Substitutions in a minibinder against a Chitinibacter DUF2845 domain-containing protein

The target is a DUF2845 domain-containing protein from Chitinibacter, possibly a single domain of it: MLAHAETNMRCGNYIIGAGNTRDEIVSRCGEPADKRTSTLPSTYRNRHGEIVVDSSKPAQEISEWVYNFGSDKLMMQLRFVDGQLQDVKTLGYGY

The starting design is a 75-residue minibinder: QQQQEEEDEREFQRQMRKLMRMYERYKNYDEMRRMIESFLRLLRQNEASMSRYQLAQLINQFLAWLREEERELQQ

A model of the two together, with the target as the first chain:
């Protein structure tokens, strides 16, 4: 049983969610108003149950895109991990 | 710029509050409690070498994993 509802972003007649690539999103929704990219270390749970950095793996790429649809609509944030859309959430009203 | 740094700090604190609520919720479940404690140690060890943005993202990732574990316990 799912504990929370999924959020999707609507661009005209298109619905953006899990499974859409970054290129598809730009094609359907245009360029985001803001992009932010960073890295995170990969981690794993060792045999003792501890969360540790996995230095044998490359850092994960984290990207966040913000879409602004104007002052009368909520902005939307897309978060990607290694190029895959992981979540969509609302932010405050746009500008 | 300074506004972005303030926003990153607020997001980090928000994520930390979520993590501490999860810790309180599971403090009597030894495996979950120890895992959260281990993650808190990881955060402390990396605090000087990672930005507040990165730390908030790492917490967000760990919380997503914990929510999945919580769902499995409810099944």
């Amino acid at each position: 049983m799912l504990a929370h509802a999924e959020t999707n972003m609507r661009c005209g007649n298109y619905i953006i969610g899990a499974g859409n690539t970054r290129d598809e999103i730009v094609s359907r929704c245009g360029e985001p108003a803001d992009k932010r990219t960073s890295t995170l270390p990969s981690t794993y749970r060792n045999r003792h149950g501890e969360i540790v950095v996995d230095s044998s793996k490359p850092a994960q790429e984290i990207s966040e895109w913000v879409y602004n649809f104007g002052s009368d609509k909520l902005m939307m944030q897309l978060r990607f991990v290694d190029g895959q859309l992981q979540d969509v959430k609302t932010l405050g009203y746009g500008y | 710029q300074q506004q972005q740094e303030e926003e990153d700090e607020r997001e980090f604190q928000r994520q930390m509050r979520k993590l501490m609520r999860m810790y309180e919720r599971y403090k009597n479940y030894d495996e979950m409690r120890r895992m959260i404690e281990s993650f808190l140690r990881l955060l402390r060890q990396n605090e000087a070498s990672m930005s507040r943005y990165q730390l908030a993202q790492l917490i967000n990732q760990f919380l997503a994993w914990l929510r999945e574990e919580e769902r499995e316990l409810q099944q």

All structures here are computer models, and the binding outcomes drawn from them are predictions, not measurements.

1. Q: Is the D8N+M35R variant predicted to outperform the starting design at binding? A: No, it underperforms by a wide margin. In the binder's first helix, D8 forms a salt bridge with target R36, which neutral N8 reduces to a hydrogen bond. In the second helix, M35 packs against target R45, whereas R35 only grazes target G49, perhaps repelled by R45. The binder shifts, losing its E31 salt bridge to target R45 and its S38 hydrogen bond to the backbone of target I51.

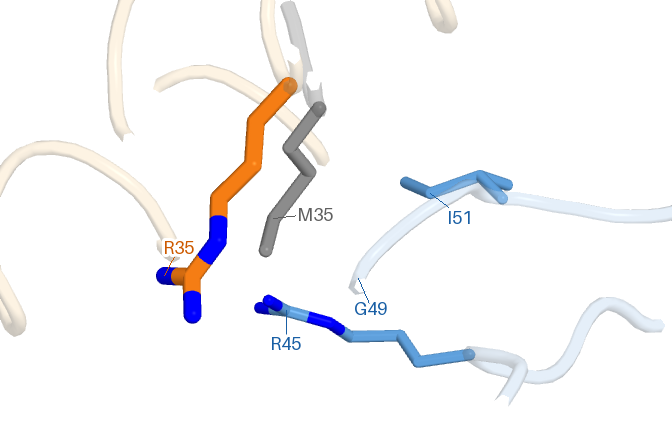
M35R near target R45, G49 and I51, with the old side chain gray, the new one orange and target residues blue. Here and below, any dashes link polar atoms that lie close in one sampled model; the text counts only contacts that most of the models share.

2. Q: Can S38H+Q54N be regarded as beneficial for predicted engagement of the target? A: No, it is detrimental. Binder H38 keeps the serine's contacts with target E50 and I51. In the third helix, N54 keeps the hydrogen bond to the target T39 backbone and also reaches target S38 and L40. However, binder E31 and M35 lose target R45, and F39 loses target I51. These losses may outweigh the gains, which include a salt bridge from binder E69 to target R45.

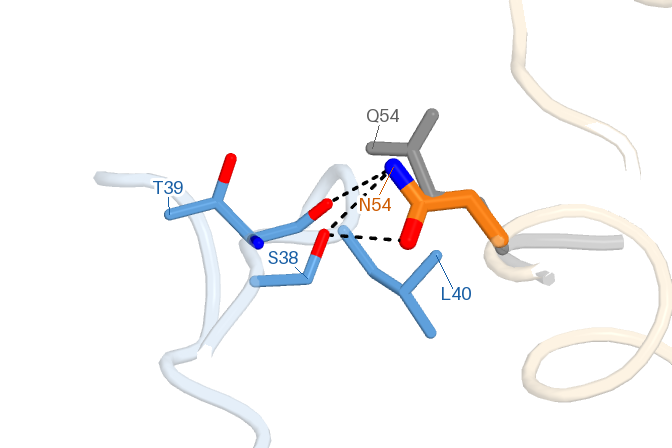
Q54N beside target S38, T39 and L40.

3. Q: In predicted binding, is F39Y+Q54M an improvement or a regression over the best design so far? A: A large regression. Binder Y39 rests on target I51 as the phenylalanine does, but M54 lacks the amide that bonds to the target T39 backbone, and binder F62 loses target I51. New salt bridges elsewhere do not compensate. The strand's exposed backbone plausibly needs a polar partner, although the added tyrosine hydroxyl may also cost something.

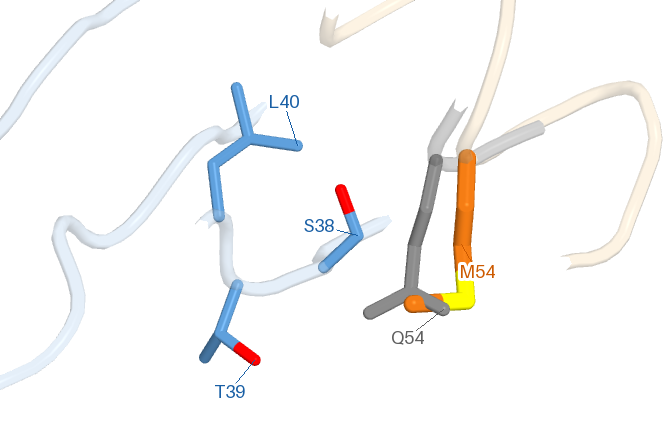
Q54M beside target S38, T39 and L40.

4. Q: Is E31R+L42I expected to bind better than the best design so far? A: No, they perform alike. Binder R31 replaces a salt bridge to target R45 with a nearby like charge. Meanwhile, binder position 42 goes from glancing contact to packing against target I51, V52 and V53, and binder R41 pairs with target E50. The gains may offset the repulsion, or the original bridge may matter little.

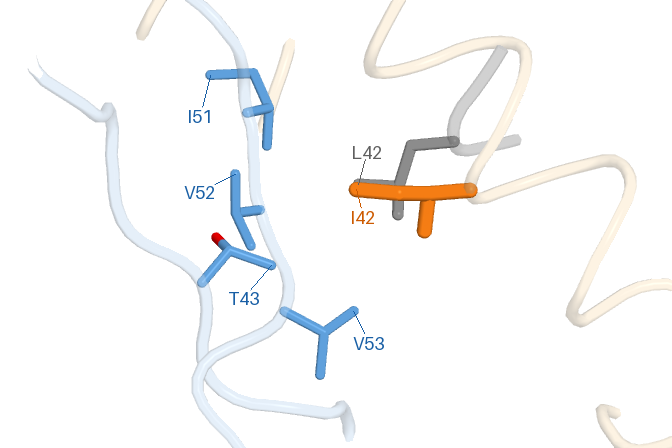
L42I with target T43, I51, V52 and V53.

5. Q: Does M35F+Q61E benefit modelled engagement of the target? A: No, it is inconsequential. Binder F35 keeps the packing on target R45 and extends to target I51. Binder E61 trades a hydrogen bond to target Q60 for a salt bridge with target R79. Both suit their neighbours chemically, yet together they bring no clear gain, and the starting design remains the best so far.

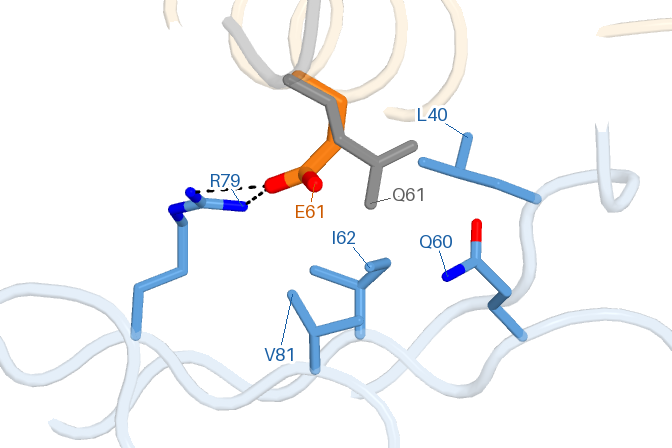
Q61E among target L40, Q60, I62, R79 and V81.

6. Q: For predicted binding, is L42N+Q75L an improvement or a regression? A: A regression. Binder N42 hydrogen-bonds to the target I51 backbone, but binder S38 loses its own bond there and F39 loses its packing on that residue. Position 75, at the binder's tip, has no steady contact either way. The likelier cause is a polar side chain facing the greasy surface of target I51 and V53.

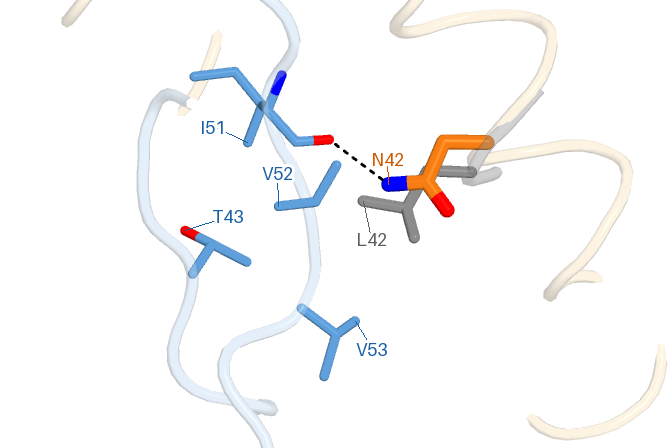
L42N with target T43, I51, V52 and V53.

7. Q: Does E11H+Q61M outperform the best design so far in predicted binding? A: No, it underperforms. Binder E11 just brushes target K89, and H11 makes no steady contact. Binder M61 cannot keep the glutamine's hydrogen bond to target Q60. The links from binder E31 to target R45 and from binder Q57 to target R79 also disappear. Polar contacts thin out overall, but neither substitution can be singled out.

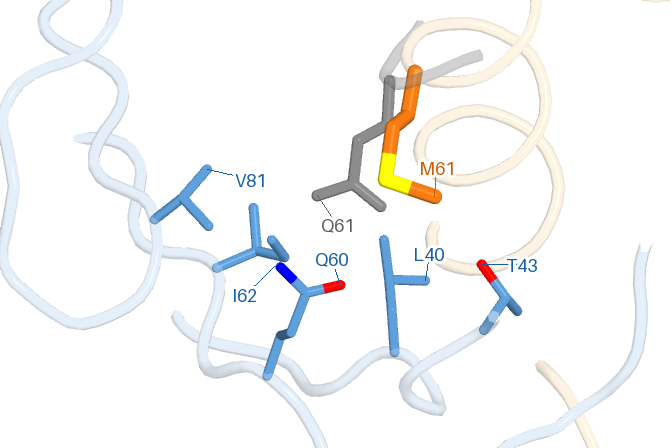
Q61M among target L40, T43, Q60, I62 and V81.

8. Q: Can N46Y+Y53W be regarded as beneficial for predicted engagement? A: Yes, it is beneficial. Binder N46 has no steady contact, whereas Y46 reaches from the second helix to target P41 and V53. In the third helix, W53 keeps the tyrosine's packing on target R36, S38 and E64 and its hydrogen bond to E64, while adding target T37 and I62. Large rings probably help by covering more of the target's strands. Both substitutions are carried forward.

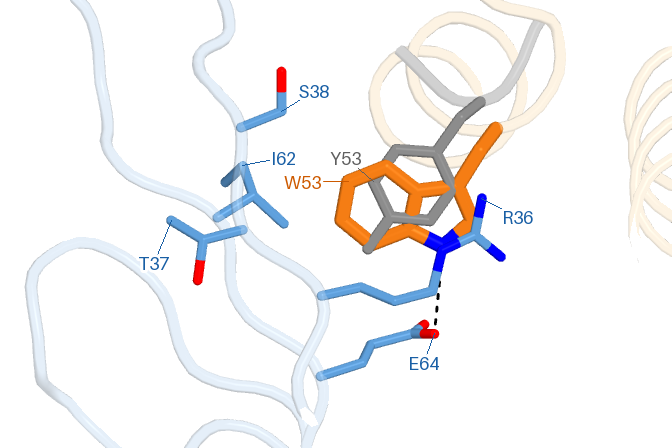
Y53W against target R36, T37, S38, I62 and E64.

9. Q: In computed binding, is L19A+Q61I an improvement or a regression over the trial 8 design? A: Neither; it performs on par. Binder position 19 makes no steady contact. Binder I61 exchanges the hydrogen bond to target Q60 for packing on target I62, and binder Q54 loses its bond to the target T39 backbone. Neither bond appears indispensable here, so their loss may not fully explain trials 3 and 7.

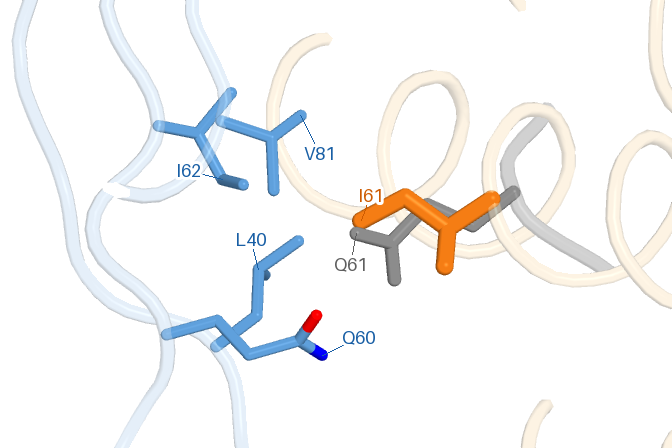
Q61I among target L40, Q60, I62 and V81.

10. Q: Is D8Q+Y46F predicted to outperform the best design so far? A: No, it underperforms. Binder F46 still packs on target P41 and V53, but Q8 gives up the salt bridge and hardly reaches target R36. As in trial 1, removing this negative charge accompanies a loss. That suggests the bridge matters, though the missing tyrosine hydroxyl cannot be ruled out.

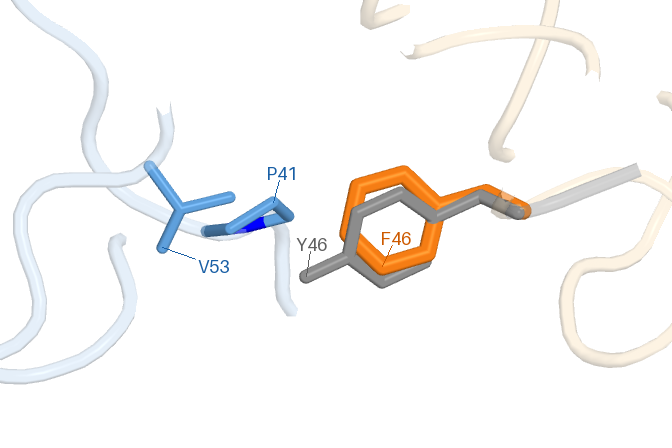
Y46F against target P41 and V53.

11. Q: Is L42M+L58V beneficial for modelled engagement of the target? A: No, it is strongly detrimental. Binder L42 lies against target V52 and V53, whereas M42 contacts target T43 and I51 instead. Binder V58, in the third helix, still touches target L40 with a shorter side chain. Binder R34 and R41 both lose target E50. Being hydrophobic seems insufficient here; shape and reach probably count too.

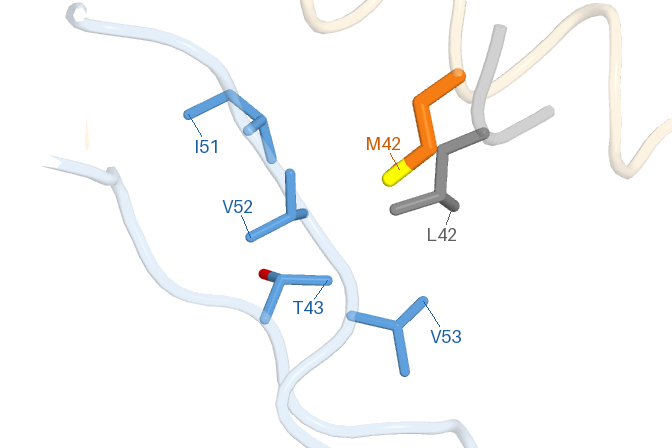
L42M with target T43, I51, V52 and V53.

12. Q: In predicted binding, is L58W+F62V an improvement or a regression? A: An improvement. Binder W58 extends the leucine's contact with target L40 to P41 and T43. One helical turn along, the smaller V62 still packs on target I51. Binder L42 gains target I51 as F39 loses it. The indole plausibly fills the surface better while valine makes room, though their effects are not separated. Both are carried forward.

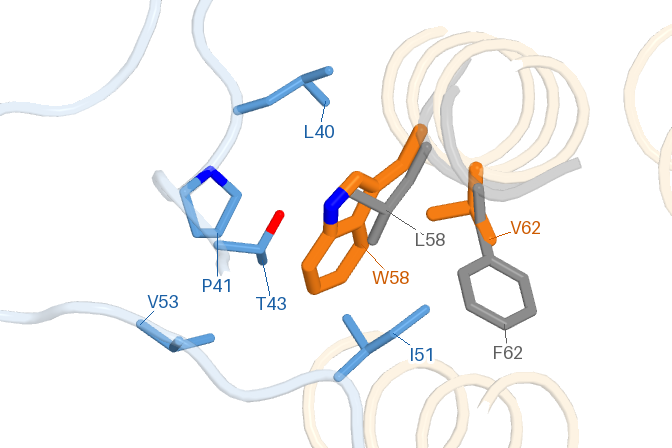
L58W+F62V with target L40, P41, T43, I51 and V53.

13. Q: Is E31N+S38L expected to bind better than the trial 12 design? A: No, it underperforms badly, and the model cannot place it reliably on the target. Asparagine removes the charge that pairs binder position 31 with target R45. Leucine removes the hydroxyl of binder S38, which lies against target E50 and bonds to the target I51 backbone. Since trial 4 tolerates losing E31, suspicion falls on leucine, but the new contacts are unknown.

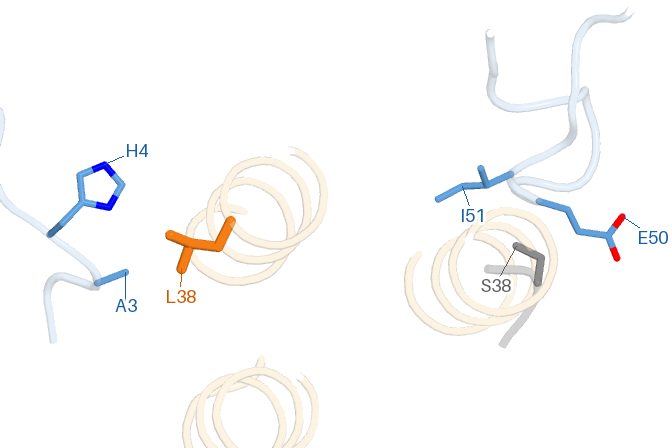
S38L, with the variant laid onto the earlier design's pose, near target A3, H4, E50 and I51.

14. Q: Can Q1N+Q74N be regarded as beneficial for predicted engagement? A: No, it is inconsequential. Both substitutions shorten an amide side chain near an end of the binder, and neither position contacts the target steadily before or after.

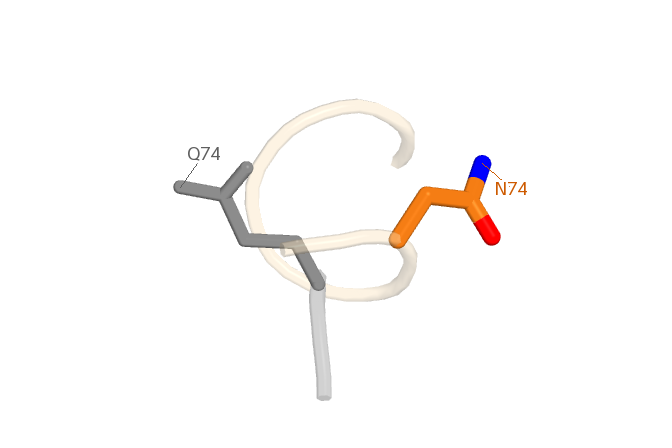
Q74N, with no target residue close enough to be drawn.

15. Q: For modelled binding, is M22F+N28G an improvement or a regression? A: Neither; it performs on par. Binder position 22 sits in the first helix and 28 in the following loop. Neither the added ring nor the added flexibility creates a lasting target contact.

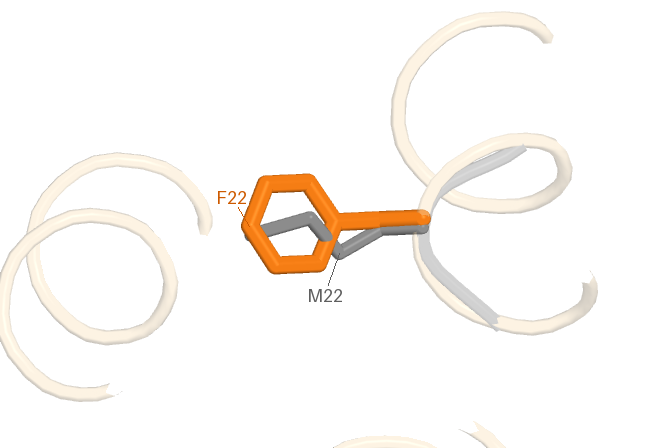
M22F, with no target residue close enough to be drawn.

16. Q: Does V62L+R67M outperform the best design so far in predicted binding? A: No, they perform alike. Binder L62 packs on target I51 just as valine does, and binder position 67 has no steady contact. Position 62 appears to accept either aliphatic side chain.

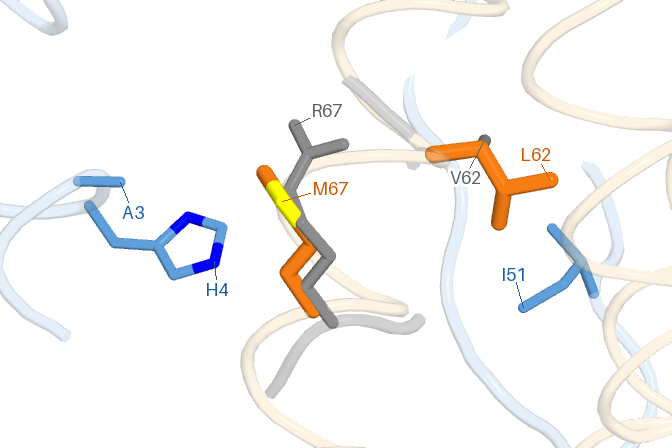
V62L+R67M with target A3, H4 and I51.

17. Q: Is E24R+R25K beneficial for computed engagement of the target? A: No, it is inconsequential. The binder's first helix becomes more positive, but at positions that do not engage the target. Binder Q57 loses its packing on target L40 at no evident cost.

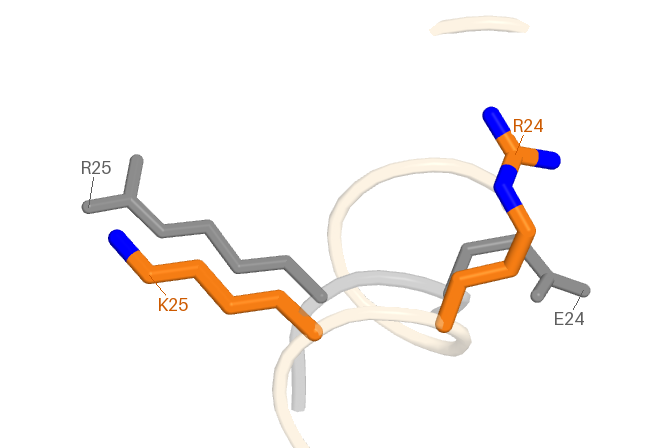
E24R+R25K, with no target residue close enough to be drawn.

18. Q: In predicted binding, is A48G+W65M an improvement or a regression? A: Neither; it performs on par. Binder position 48 has no steady contact. In the third helix, M65 keeps the tryptophan's packing on target R45 and I51 but gives up target Y44, while binder S38 gains packing on target I51. A slim, flexible side chain seems adequate here. The trial 12 design stays in place.

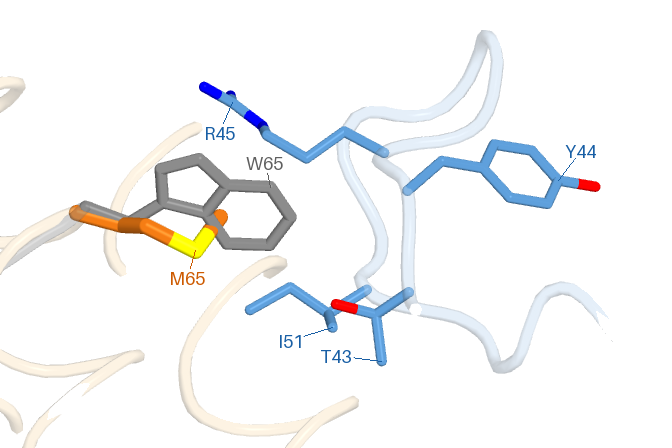
W65M with target T43, Y44, R45 and I51.

19. Q: Is Q15N+W65M predicted to outperform the best design so far? A: Yes, it outperforms. Binder M65 makes the same contacts as in trial 18, and position 15 has no steady contact with either residue. Elsewhere, binder E11 gains a salt bridge to target R79 and W53 reaches target S63, while Q57 loses target L40 and its bond to target E64. The substituted residues' own contacts do not explain why this pair fares better than the previous one. Both substitutions are kept.

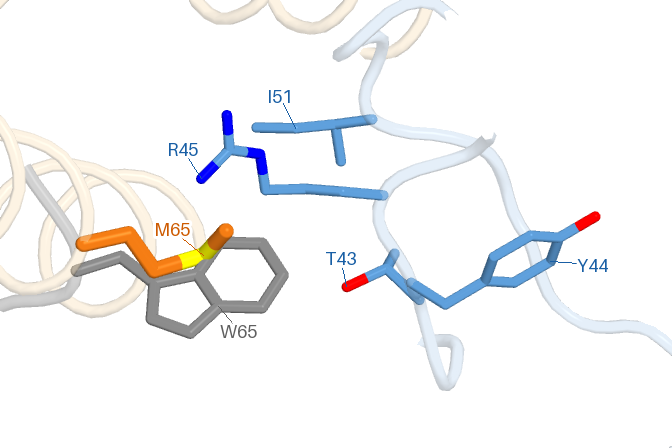
W65M with target T43, Y44, R45 and I51.

The best design overall carries Q15N+N46Y+Y53W+L58W+F62V+W65M and is predicted to bind far better than the start, with a confidently modelled interface: QQQQEEEDEREFQRNMRKLMRMYERYKNYDEMRRMIESFLRLLRQYEASMSRWQLAQWINQVLAMLREEERELQQ

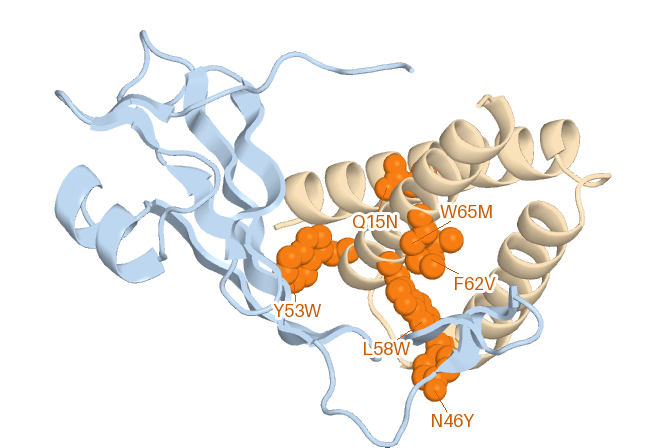
The whole final complex, with the target pale blue, the binder pale orange and side chains that differ from the start as orange spheres.

What does this target want from a binder? The predictions favor broad packing across its strands by the binder's second and third helices. That means tryptophan at binder position 53 over target R36, T37, S38, I62 and E64, tryptophan at 58 over target L40, P41 and T43, and tyrosine at 46 against target P41 and V53. Around target I51, they favor leucine or isoleucine at binder 42, valine or leucine at 62, and methionine at 35 and 65, which also packs on target R45.

Among polar binder residues, they favor D8 facing target R36, a small S38 bonding to the target I51 backbone, and Q54 beside target S38 and T39. Binder positions 31 and 61 look more tolerant. Since every substitution comes paired, the cautions are inferences: avoid neutralizing binder position 8, placing arginine at 35, enlarging 38, putting asparagine or methionine at 42, replacing the glutamine at 54, or shrinking 58.